# Designing a nanobody against a bacterial short chain dehydrogenase

The target was a bacterial short chain dehydrogenase, or possibly one domain of it.

Target sequence: MSKLTYIVTGASSGIGKSLSKKLSQFANVVLASRDIQKLIQLSSEINHEGGSSLPVQTDITNLESCKNMIAETVNHYGKIDALVLNAGVSMWARFDQIKDISLFNTINDVNYQGSVNCVYAAFDQLVENKGHIVAITTAQALIGFPNASAYSASKHALNGFLETLQMEIGSKIKISNVYLGWIKGTSLRANALGPNGKKIGSNHHKHSKRAIDIEVCTSKIIEGIKKNKKSIFVPSFLRLIPIAKLFLRTWLFRKIIKVTNQEEN

Starting nanobody, numbered sequentially rather than by an antibody scheme: ELQLVESGGGLVQAGGSLTVSCAASGFTFSSYITHWSRQAPGKERELVATIYVTGYTAYADTVKGRFTISRDNAKNTLYLQMNSLKPEDTAMYYCARYDSSSPDPFYWGQGTQVTVSG

The two are predicted to dock like this:
Amino acid sequence: MSKLTYIVTGASSGIGKSLSKKLSQFANVVLASRDIQKLIQLSSEINHEGGSSLPVQTDITNLESCKNMIAETVNHYGKIDALVLNAGVSMWARFDQIKDISLFNTINDVNYQGSVNCVYAAFDQLVENKGHIVAITTAQALIGFPNASAYSASKHALNGFLETLQMEIGSKIKISNVYLGWIKGTSLRANALGPNGKKIGSNHHKHSKRAIDIEVCTSKIIEGIKKNKKSIFVPSFLRLIPIAKLFLRTWLFRKIIKVTNQEEN
Amino acid sequence: ELQLVESGGGLVQAGGSLTVSCAASGFTFSSYITHWSRQAPGKERELVATIYVTGYTAYADTVKGRFTISRDNAKNTLYLQMNSLKPEDTAMYYCARYDSSSPDPFYWGQGTQVTVSG
Repeated sequence: MSKLTYIVTGASSGIGKSLSKKLSQFANVVLASRDIQKLIQLSSEINHEGGSSLPVQTDITNLESCKNMIAETVNHYGKIDALVLNAGVSMWARFDQIKDISLFNTINDVNYQGSVNCVYAAFDQLVENKGHIVAITTAQALIGFPNASAYSASKHALNGFLETLQMEIGSKIKISNVYLGWIKGTSLRANALGPNGKKIGSNHHKHSKRAIDIEVCTSKIIEGIKKNKKSIFVPSFLRLIPIAKLFLRTWLFRKIIKVTNQEEN
Repeated sequence: ELQLVESGGGLVQAGGSLTVSCAASGFTFSSYITHWSRQAPGKERELVATIYVTGYTAYADTVKGRFTISRDNAKNTLYLQMNSLKPEDTAMYYCARYDSSSPDPFYWGQGTQVTVSG
């Protein structure tokens, strides 16, 4: 059997970069993001380690760009076995601070519509190969968080789409949802949109005591992918959120507010 | 042996147009991801435009709408049509082949100078 072929969106940095390097140990990896220069650099690193990868500049908010990503993958590797939906944009602003409401559209276009575009473009290939969708989401897809209204909404929307899709396709495509807490070593916060809709810049190294190391995080994700888990929680206690939301809502809201106030310091 | 030869550079007035070309031997452009990069004095090399095996094209934000990458498979030649040129477009322009299976995935030409005055 030929080697598996994975597509990773948002591959140029953070979790996507770490995942791509680990996946390259046993699969062909198509590296998709807007930053082709970083993708080529990453591909060179993978080649030096004996892996195989293909950089494809991709803007997931553009459906034709997503279709090109699929066409280049099939042309180069012959098939698509897995699609890792990792590209995303976050925010850090309370709703009453927001001066540019279009940031909601920006975040939704990437996190939700962009993910839908990728699935749409890859759909026939995934069905044909009994493929795997791996969605890199967040605890904020299960419950709201202060400073993250647009981000949480977009990830809830993605979760709703994937849940519906799983019901429609049955066993034709496997879907794994990854729910992450705070992860060290990413630029997600630095690239987060502030009140004026602009990036807030480099996170001055204020580590959350609750943050998980990126390499530990991506190792757990790969373990869950190999075991075909439908839900992967990093850290694992996040699986309790739906139950706490249902039965202990007020306590859960207080806990989240307390944790968020600590992270603001 | 692999060879990339850029040509068509020169001096052009701001607002003008210029096409640079790149002839390849030892491989076919249609079989590889290929691109144009540029390097201005004192700056790092910047990817400007890419054409994929499927014919899909992508551009840096700084040139989008003004530059067009294309290839002529019969002549095995890569082109960059540059319109509405600005002084900041002044640079040495290189064509390149990207090969993900190679330990050194970039193969570069010698470059052609484009100078935009005024």

All the structures and outcomes described here came from computation, and none was measured in an experiment.

(1) The substitution T34M changed a residue in the nanobody's CDR1 that had no consistent contact with the target. The model expected binding to rise relative to the starting design. M34 did not engage the target either, but its neighbour H35 came to rest against the target's I40, while the binder's Y98 and P105 lost their packing with the target's I40 and S44, respectively. The benefit was probably indirect, perhaps because the longer methionine adjusted packing within the nanobody. This variant became the parent sequence, the one on which further substitutions were made.

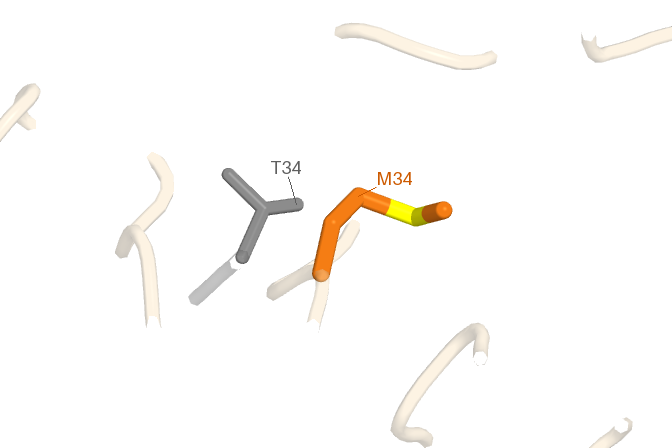
T34M, with the old side chain in gray and the new one in orange; target residues, blue in these close-ups, are too distant to appear here. These views use one predicted model apiece and draw its polar contacts as dashes; the discussion ignores those that don't recur across predictions.

(2) Y98F, S101T and F106L were made together in CDR3. Y98 had hydrogen-bonded to the target's S43 and leaned on its P55, S101 had no regular partner, and F106 had lain against the target's I40. In the prediction, this variant looked like a worse binder than the parent sequence. F98 gave up the hydrogen bond and met the target's I40 and P55, and L106 still reached I40. Elsewhere, contacts formed with the target's Q37 and S44, but the binder's H35 left I40 and its Y56 lost a hydrogen bond to the backbone of the target's Q57. These mixed changes did not single out a cause.

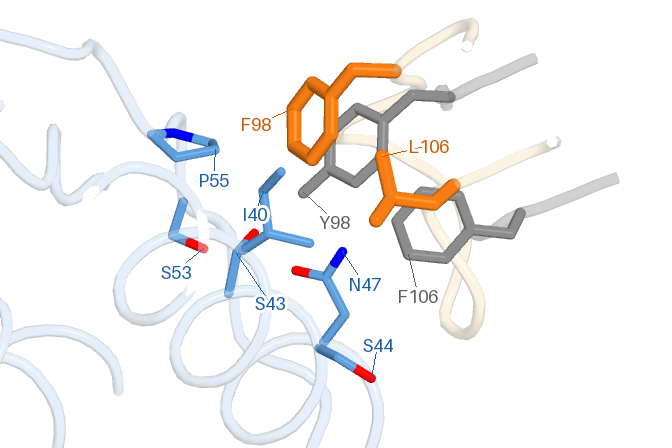
Y98F and F106L, with target residues including I40, S43 and P55.

(3) Y52K and Y59W in CDR2 were combined with S102D in CDR3. Y52 had sat against the target's P55, V56 and E72 and hydrogen-bonded to the P55 backbone. Y59 and S102 had used their own backbones to bond to the target's Q57 and N47, respectively. Predicted affinity showed a steep decline from the parent sequence. The model could not place this nanobody reliably, so there were no new contacts to interpret. Trading a broad aromatic ring for a flexible, charged lysine may have removed an anchor, although the other substitutions could also have contributed.

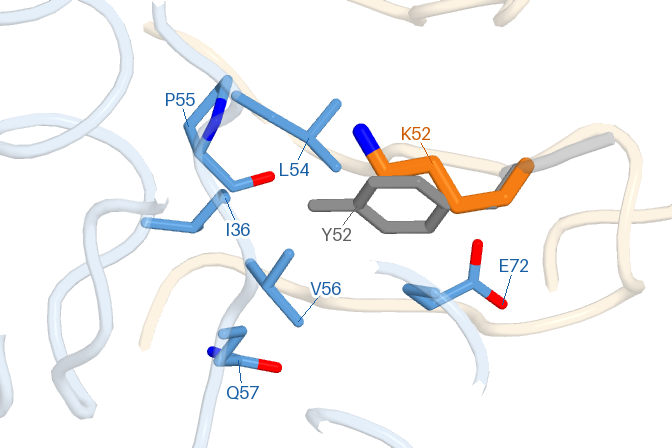
Y52K, overlaid on the parent's pose, with target residues including P55, V56, Q57 and E72.

(4) This variant carried T54H and Y56F in CDR2 and S100D in CDR3. T54 had hydrogen-bonded to the target's E72 and touched its N75, while Y56 had bonded to the target's Q57 backbone and rested on its N68. S100 had bonded to the target's N47 and H76. The model expected binding to fall sharply, and no dependable arrangement of the complex emerged. Histidine may have been too bulky for the threonine's place, and phenylalanine lacks tyrosine's hydrogen-bonding hydroxyl, but neither effect could be separated from the added charge at position 100.

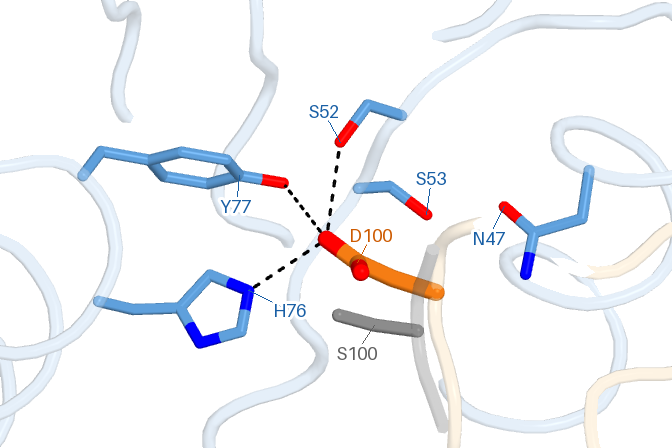
S100D, with target residues including N47, S53 and H76.

(5) A58F replaced a CDR2 alanine that had nestled against the target's I36 and Q57. The modelled variant looked like a much worse binder than the parent sequence, and its position on the target became uncertain. Because this substitution was made alone, the loss could be assigned to it. A phenyl ring might seem a natural partner for isoleucine, but the likely problem was space: where a methyl group already reaches the target, a much larger side chain can hold the surfaces apart.

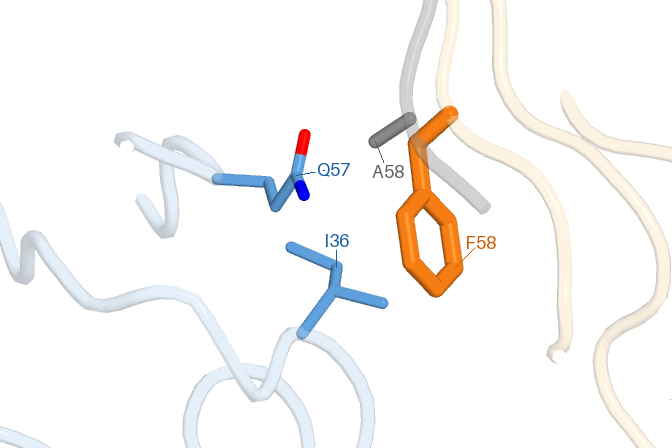
A58F, beside the target's I36 and Q57.

(6) S101T was tried by itself, at a CDR3 position that had made no lasting contact with the target. Computed affinity declined from that of the parent sequence. T101 also stayed clear of the target, yet the binder's H35, T54 and Y56 lost their respective contacts with the target's I40, N75 and Q57. Threonine branches close to the backbone, so it may have altered the loop's shape and shifted how the nanobody sat. This suggested that S101T could have accounted for at least some of the decline in variant 2.

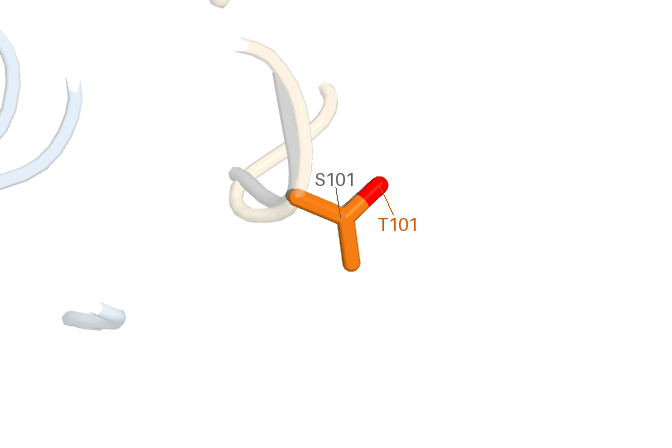
S101T, with no target residue near enough to be drawn.

(7) H35S in CDR1 joined T54H and Y56H in CDR2. On the target, H35 had contacted I40, T54 had engaged E72 and N75, and Y56 had reached Q57 and N68. For this combination, the model expected a large drop in binding, and it found no convincing way to seat the nanobody. As in variant 4, positions 54 and 56 had changed together. That hinted that the threonine and tyrosine pair suited this polar part of the target, without showing which mattered more or what H35S contributed.

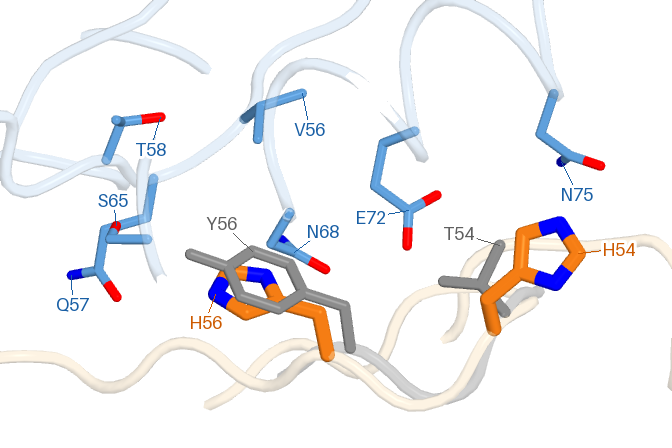
T54H and Y56H, with target residues including Q57, N68, E72 and N75.

(8) H35V in CDR1 was combined with D99S and P103A in CDR3. H35 had rested against the target's I40, while D99 had only grazed the target's N47, and P103 its N47 and H48. The variant looked like a far weaker predicted binder than the parent sequence. V35 found no regular partner, and S99 and A103 stayed at the fringe of the interface. The binder's P105 gained contact with the target's S44, but contacts with the target's N75 and Q57 were lost from CDR2. Valine may have been too short to reach the target, and removing a proline may have loosened CDR3.

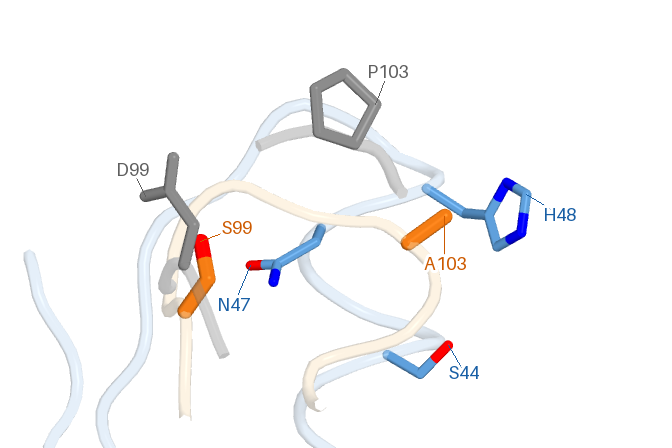
D99S and P103A, near the target's S44, N47 and H48.

(9) T54S in CDR2 came with Y98F and S102P in CDR3. The old residues had hydrogen-bonded to the target's E72, S43 and N47, respectively, with S102 using its backbone. Predicted affinity fell far below that of the parent sequence. S54 kept the bond to E72 but lost threonine's packing against the target's E72 and N75, and F98 retained only the contact with the target's P55. P102 merely brushed the target's H48, and the binder's S100 lost its bond to the target's H76. Proline restricts the backbone and has no amide hydrogen to donate, so it may have disturbed the loop, adding to the loss of threonine's methyl group.

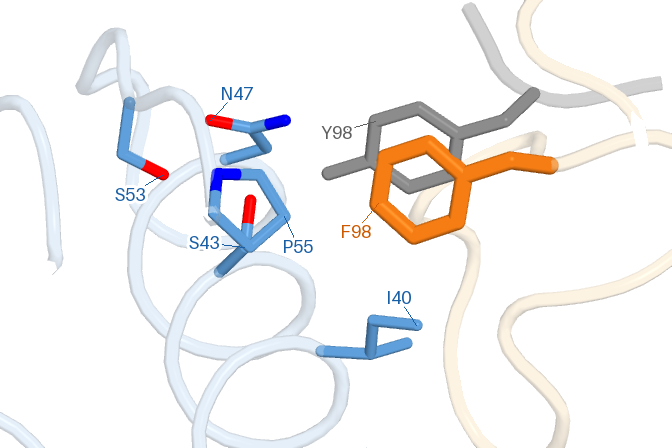
Y98F, with target residues including I40, S43 and P55.

(10) Y59L changed a CDR2 residue that had met the target through a hydrogen bond from its backbone to Q57. The model expected binding to fall substantially. L59 preserved that bond, but the binder's Y52 lost its bond to the target's P55 backbone, and H35 parted from the target's I40. The binder's T54 exchanged contact with the target's N75 for a hydrogen bond to N68. The tyrosine side chain may therefore have helped hold CDR2 in position, even though only its backbone engaged the target.

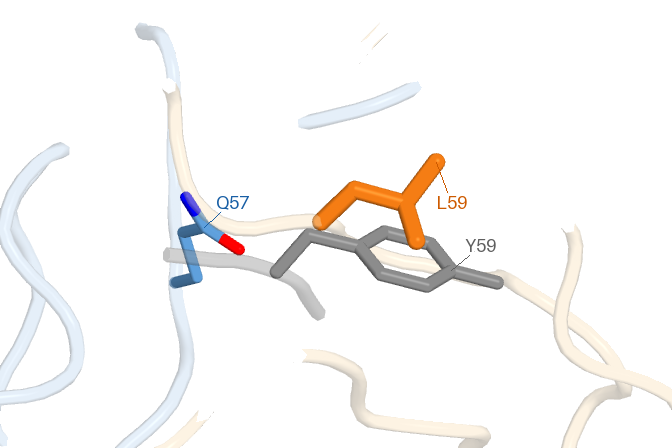
Y59L, beside the target's Q57.

(11) S100D, P103R and P105A all fell within CDR3. S100 had bonded to the target's N47 and H76, while the prolines had made only glancing contacts around the target's S44, N47 and H48. To the model, this variant looked like a poorer binder than the parent sequence. Yet D100 kept both bonds, R103 hydrogen-bonded to the side chain and backbone of H48, and A105 settled against S44. These local contacts did not explain the decline. Removing two prolines may have made the loop too flexible, and the binder's H35, T54 and Y59 also lost contacts with the target's I40, N75 and Q57.

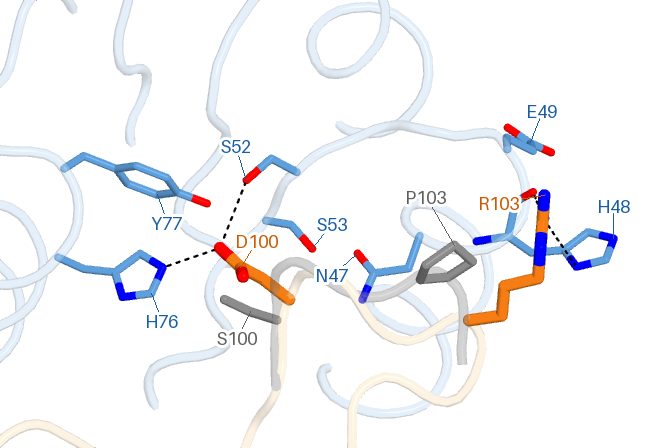
S100D and P103R, with target residues including N47, H48 and H76.

(12) P105H altered a single CDR3 proline that had lightly touched the target's S44 and N47. Modelled affinity showed a large decline from the parent sequence, and the bound arrangement was too uncertain to yield contacts. Alanine at this position had still allowed the nanobody to be placed in variant 11. A plausible reading was that histidine crowded the target's helix, on top of any cost of losing proline's rigidity.

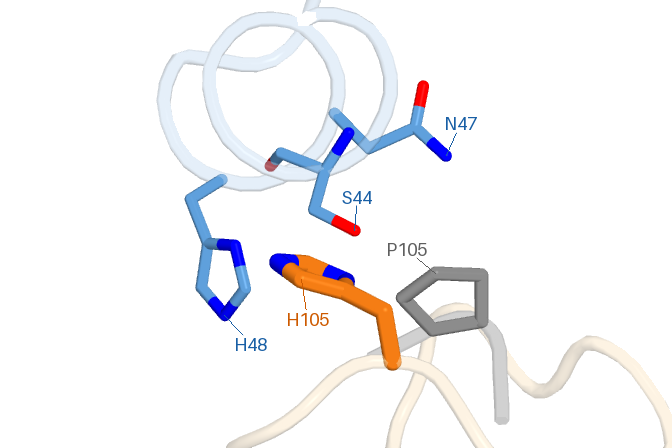
P105H, overlaid on the parent's pose, near the target's S44, N47 and H48.

(13) T50L in CDR2 was combined with Y98F and F106L in CDR3. T50 had only skimmed the target's I36, Y98 had engaged its S43 and P55, and F106 had lain against its I40. The model expected binding to rise. L50 packed against both I36 and I40, F98 met I40, S43 and P55, and L106 stayed on I40. The binder's H35 lost its contact with I40, while P105 gained one with the target's S44. Replacing a small polar threonine with leucine probably covered the two hydrophobic isoleucines more fully. Still, T50L was not isolated: variant 2 shared the other two substitutions but also carried the unfavorable S101T. All three were carried forward with T34M as the new parent sequence.

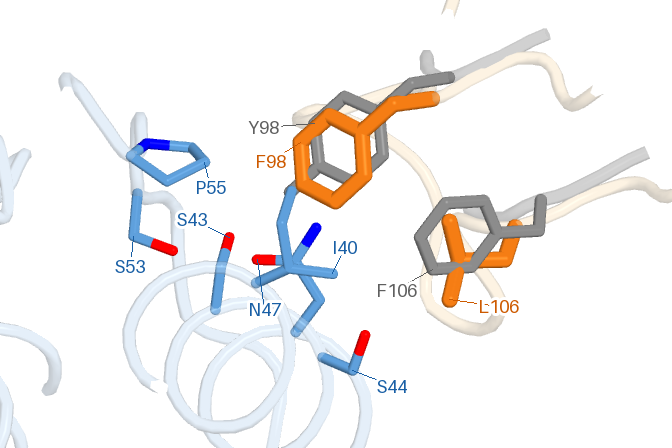
Y98F and F106L, with target residues including I40, S43, S44 and P55.

(14) L50K in CDR2 was made alongside S100R and P103Q in CDR3. L50 had covered the target's I36 and I40, S100 had bonded to its N47 and H76, and in this parent P103 had shared a backbone-to-backbone hydrogen bond with its H48. In the prediction, the variant looked like a much worse binder than the parent sequence, and it had no trustworthy placement. Burying lysine's charge against two isoleucines was a likely cost, although a bulky arginine and the loss of a proline could also have disrupted CDR3.

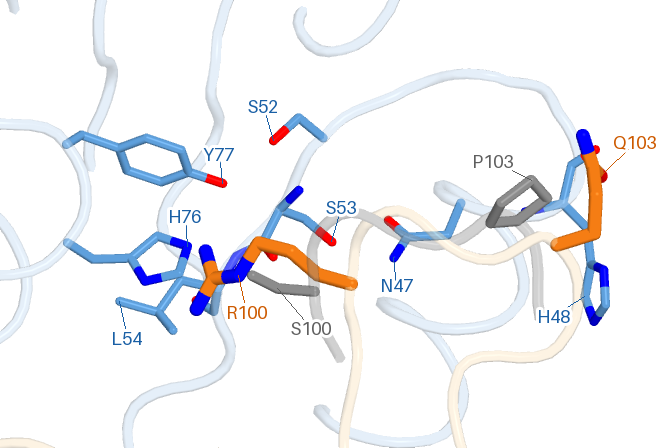
S100R and P103Q, overlaid on the parent's pose, with target residues including N47, H48 and H76.

(15) T54D in CDR2 accompanied S102L and P103Y in CDR3. T54 had hydrogen-bonded to the target's E72 and touched its N75, while the backbones of S102 and P103 had bonded to the target's N47 and H48. Computed affinity dropped far below that of the parent sequence, and the model could not settle on a complex. Aspartate would have put a negative charge beside the negatively charged E72, making repulsion a reasonable suspect. The two larger CDR3 side chains may have contributed as well.

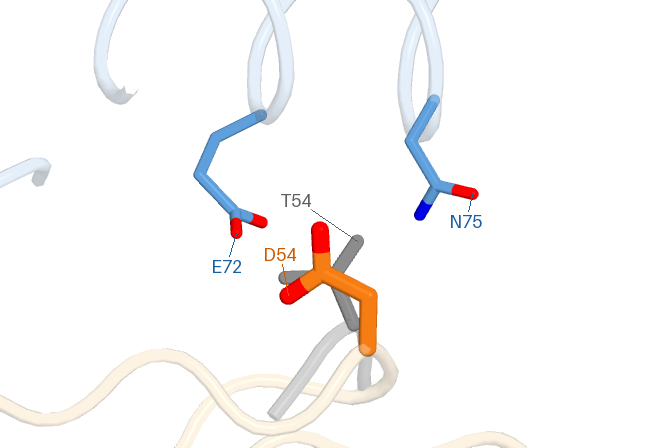
T54D, overlaid on the parent's pose, beside the target's E72 and N75.

(16) F29I replaced a CDR1 phenylalanine that had no persistent contact with the target. The model expected binding to fall. I29 likewise stayed off the target, and the contacts offered no explanation. One possibility was that the aromatic ring had supported the fold of CDR1 in a way isoleucine could not.

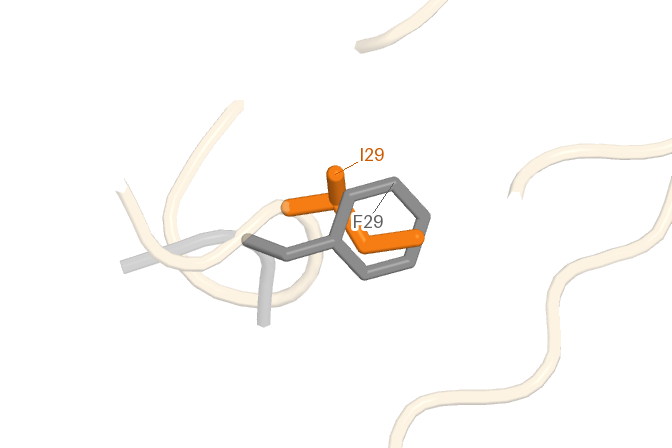
F29I, with no target residue near enough to be drawn.

The best design overall was variant 13, carrying T34M, T50L, Y98F and F106L. It was predicted to bind far better than the starting nanobody, although confidence in its modelled interface was only moderate.

Final sequence: ELQLVESGGGLVQAGGSLTVSCAASGFTFSSYIMHWSRQAPGKERELVALIYVTGYTAYADTVKGRFTISRDNAKNTLYLQMNSLKPEDTAMYYCARFDSSSPDPLYWGQGTQVTVSG

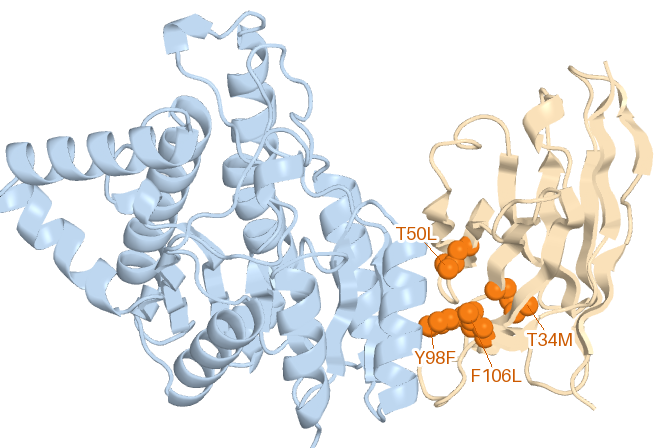
The whole final complex, with the target in pale blue, the binder in pale orange and the side chains that differ from the start as orange spheres.

For this target, the predictions favored hydrophobic coverage of its I36, I40 and P55. The binder supplied this with leucines at framework position 47 and at positions 50 and 106, plus phenylalanine at 98. In CDR2, they favored keeping tyrosine at 52 against the target's P55 to Q57 strand, threonine at 54 to hydrogen-bond with the target's E72, and tyrosine at 56 against its N68 and E72, along with a small alanine at 58 and tyrosine at 59. In CDR3, small polar serines at 100 and 102 and prolines at 103 and 105 suited the surface formed by the target's S44, N47, H48 and H76, often through backbone hydrogen bonds. Away from the interface, the binder's M34, F29 and S101 were each preferred to the alternative tried.

The clearest things to avoid, each shown by a single substitution with a large predicted cost, were a bulky ring at binder position 58 or 105 and leucine at 59. Combined substitutions argued more tentatively against lysine at 50 or 52, replacing the threonine at 54, and moving prolines into or out of CDR3. Overall, the predictions favored filling out the hydrophobic contact around the target's two isoleucines while leaving the binder's loop shapes and backbone hydrogen bonds intact.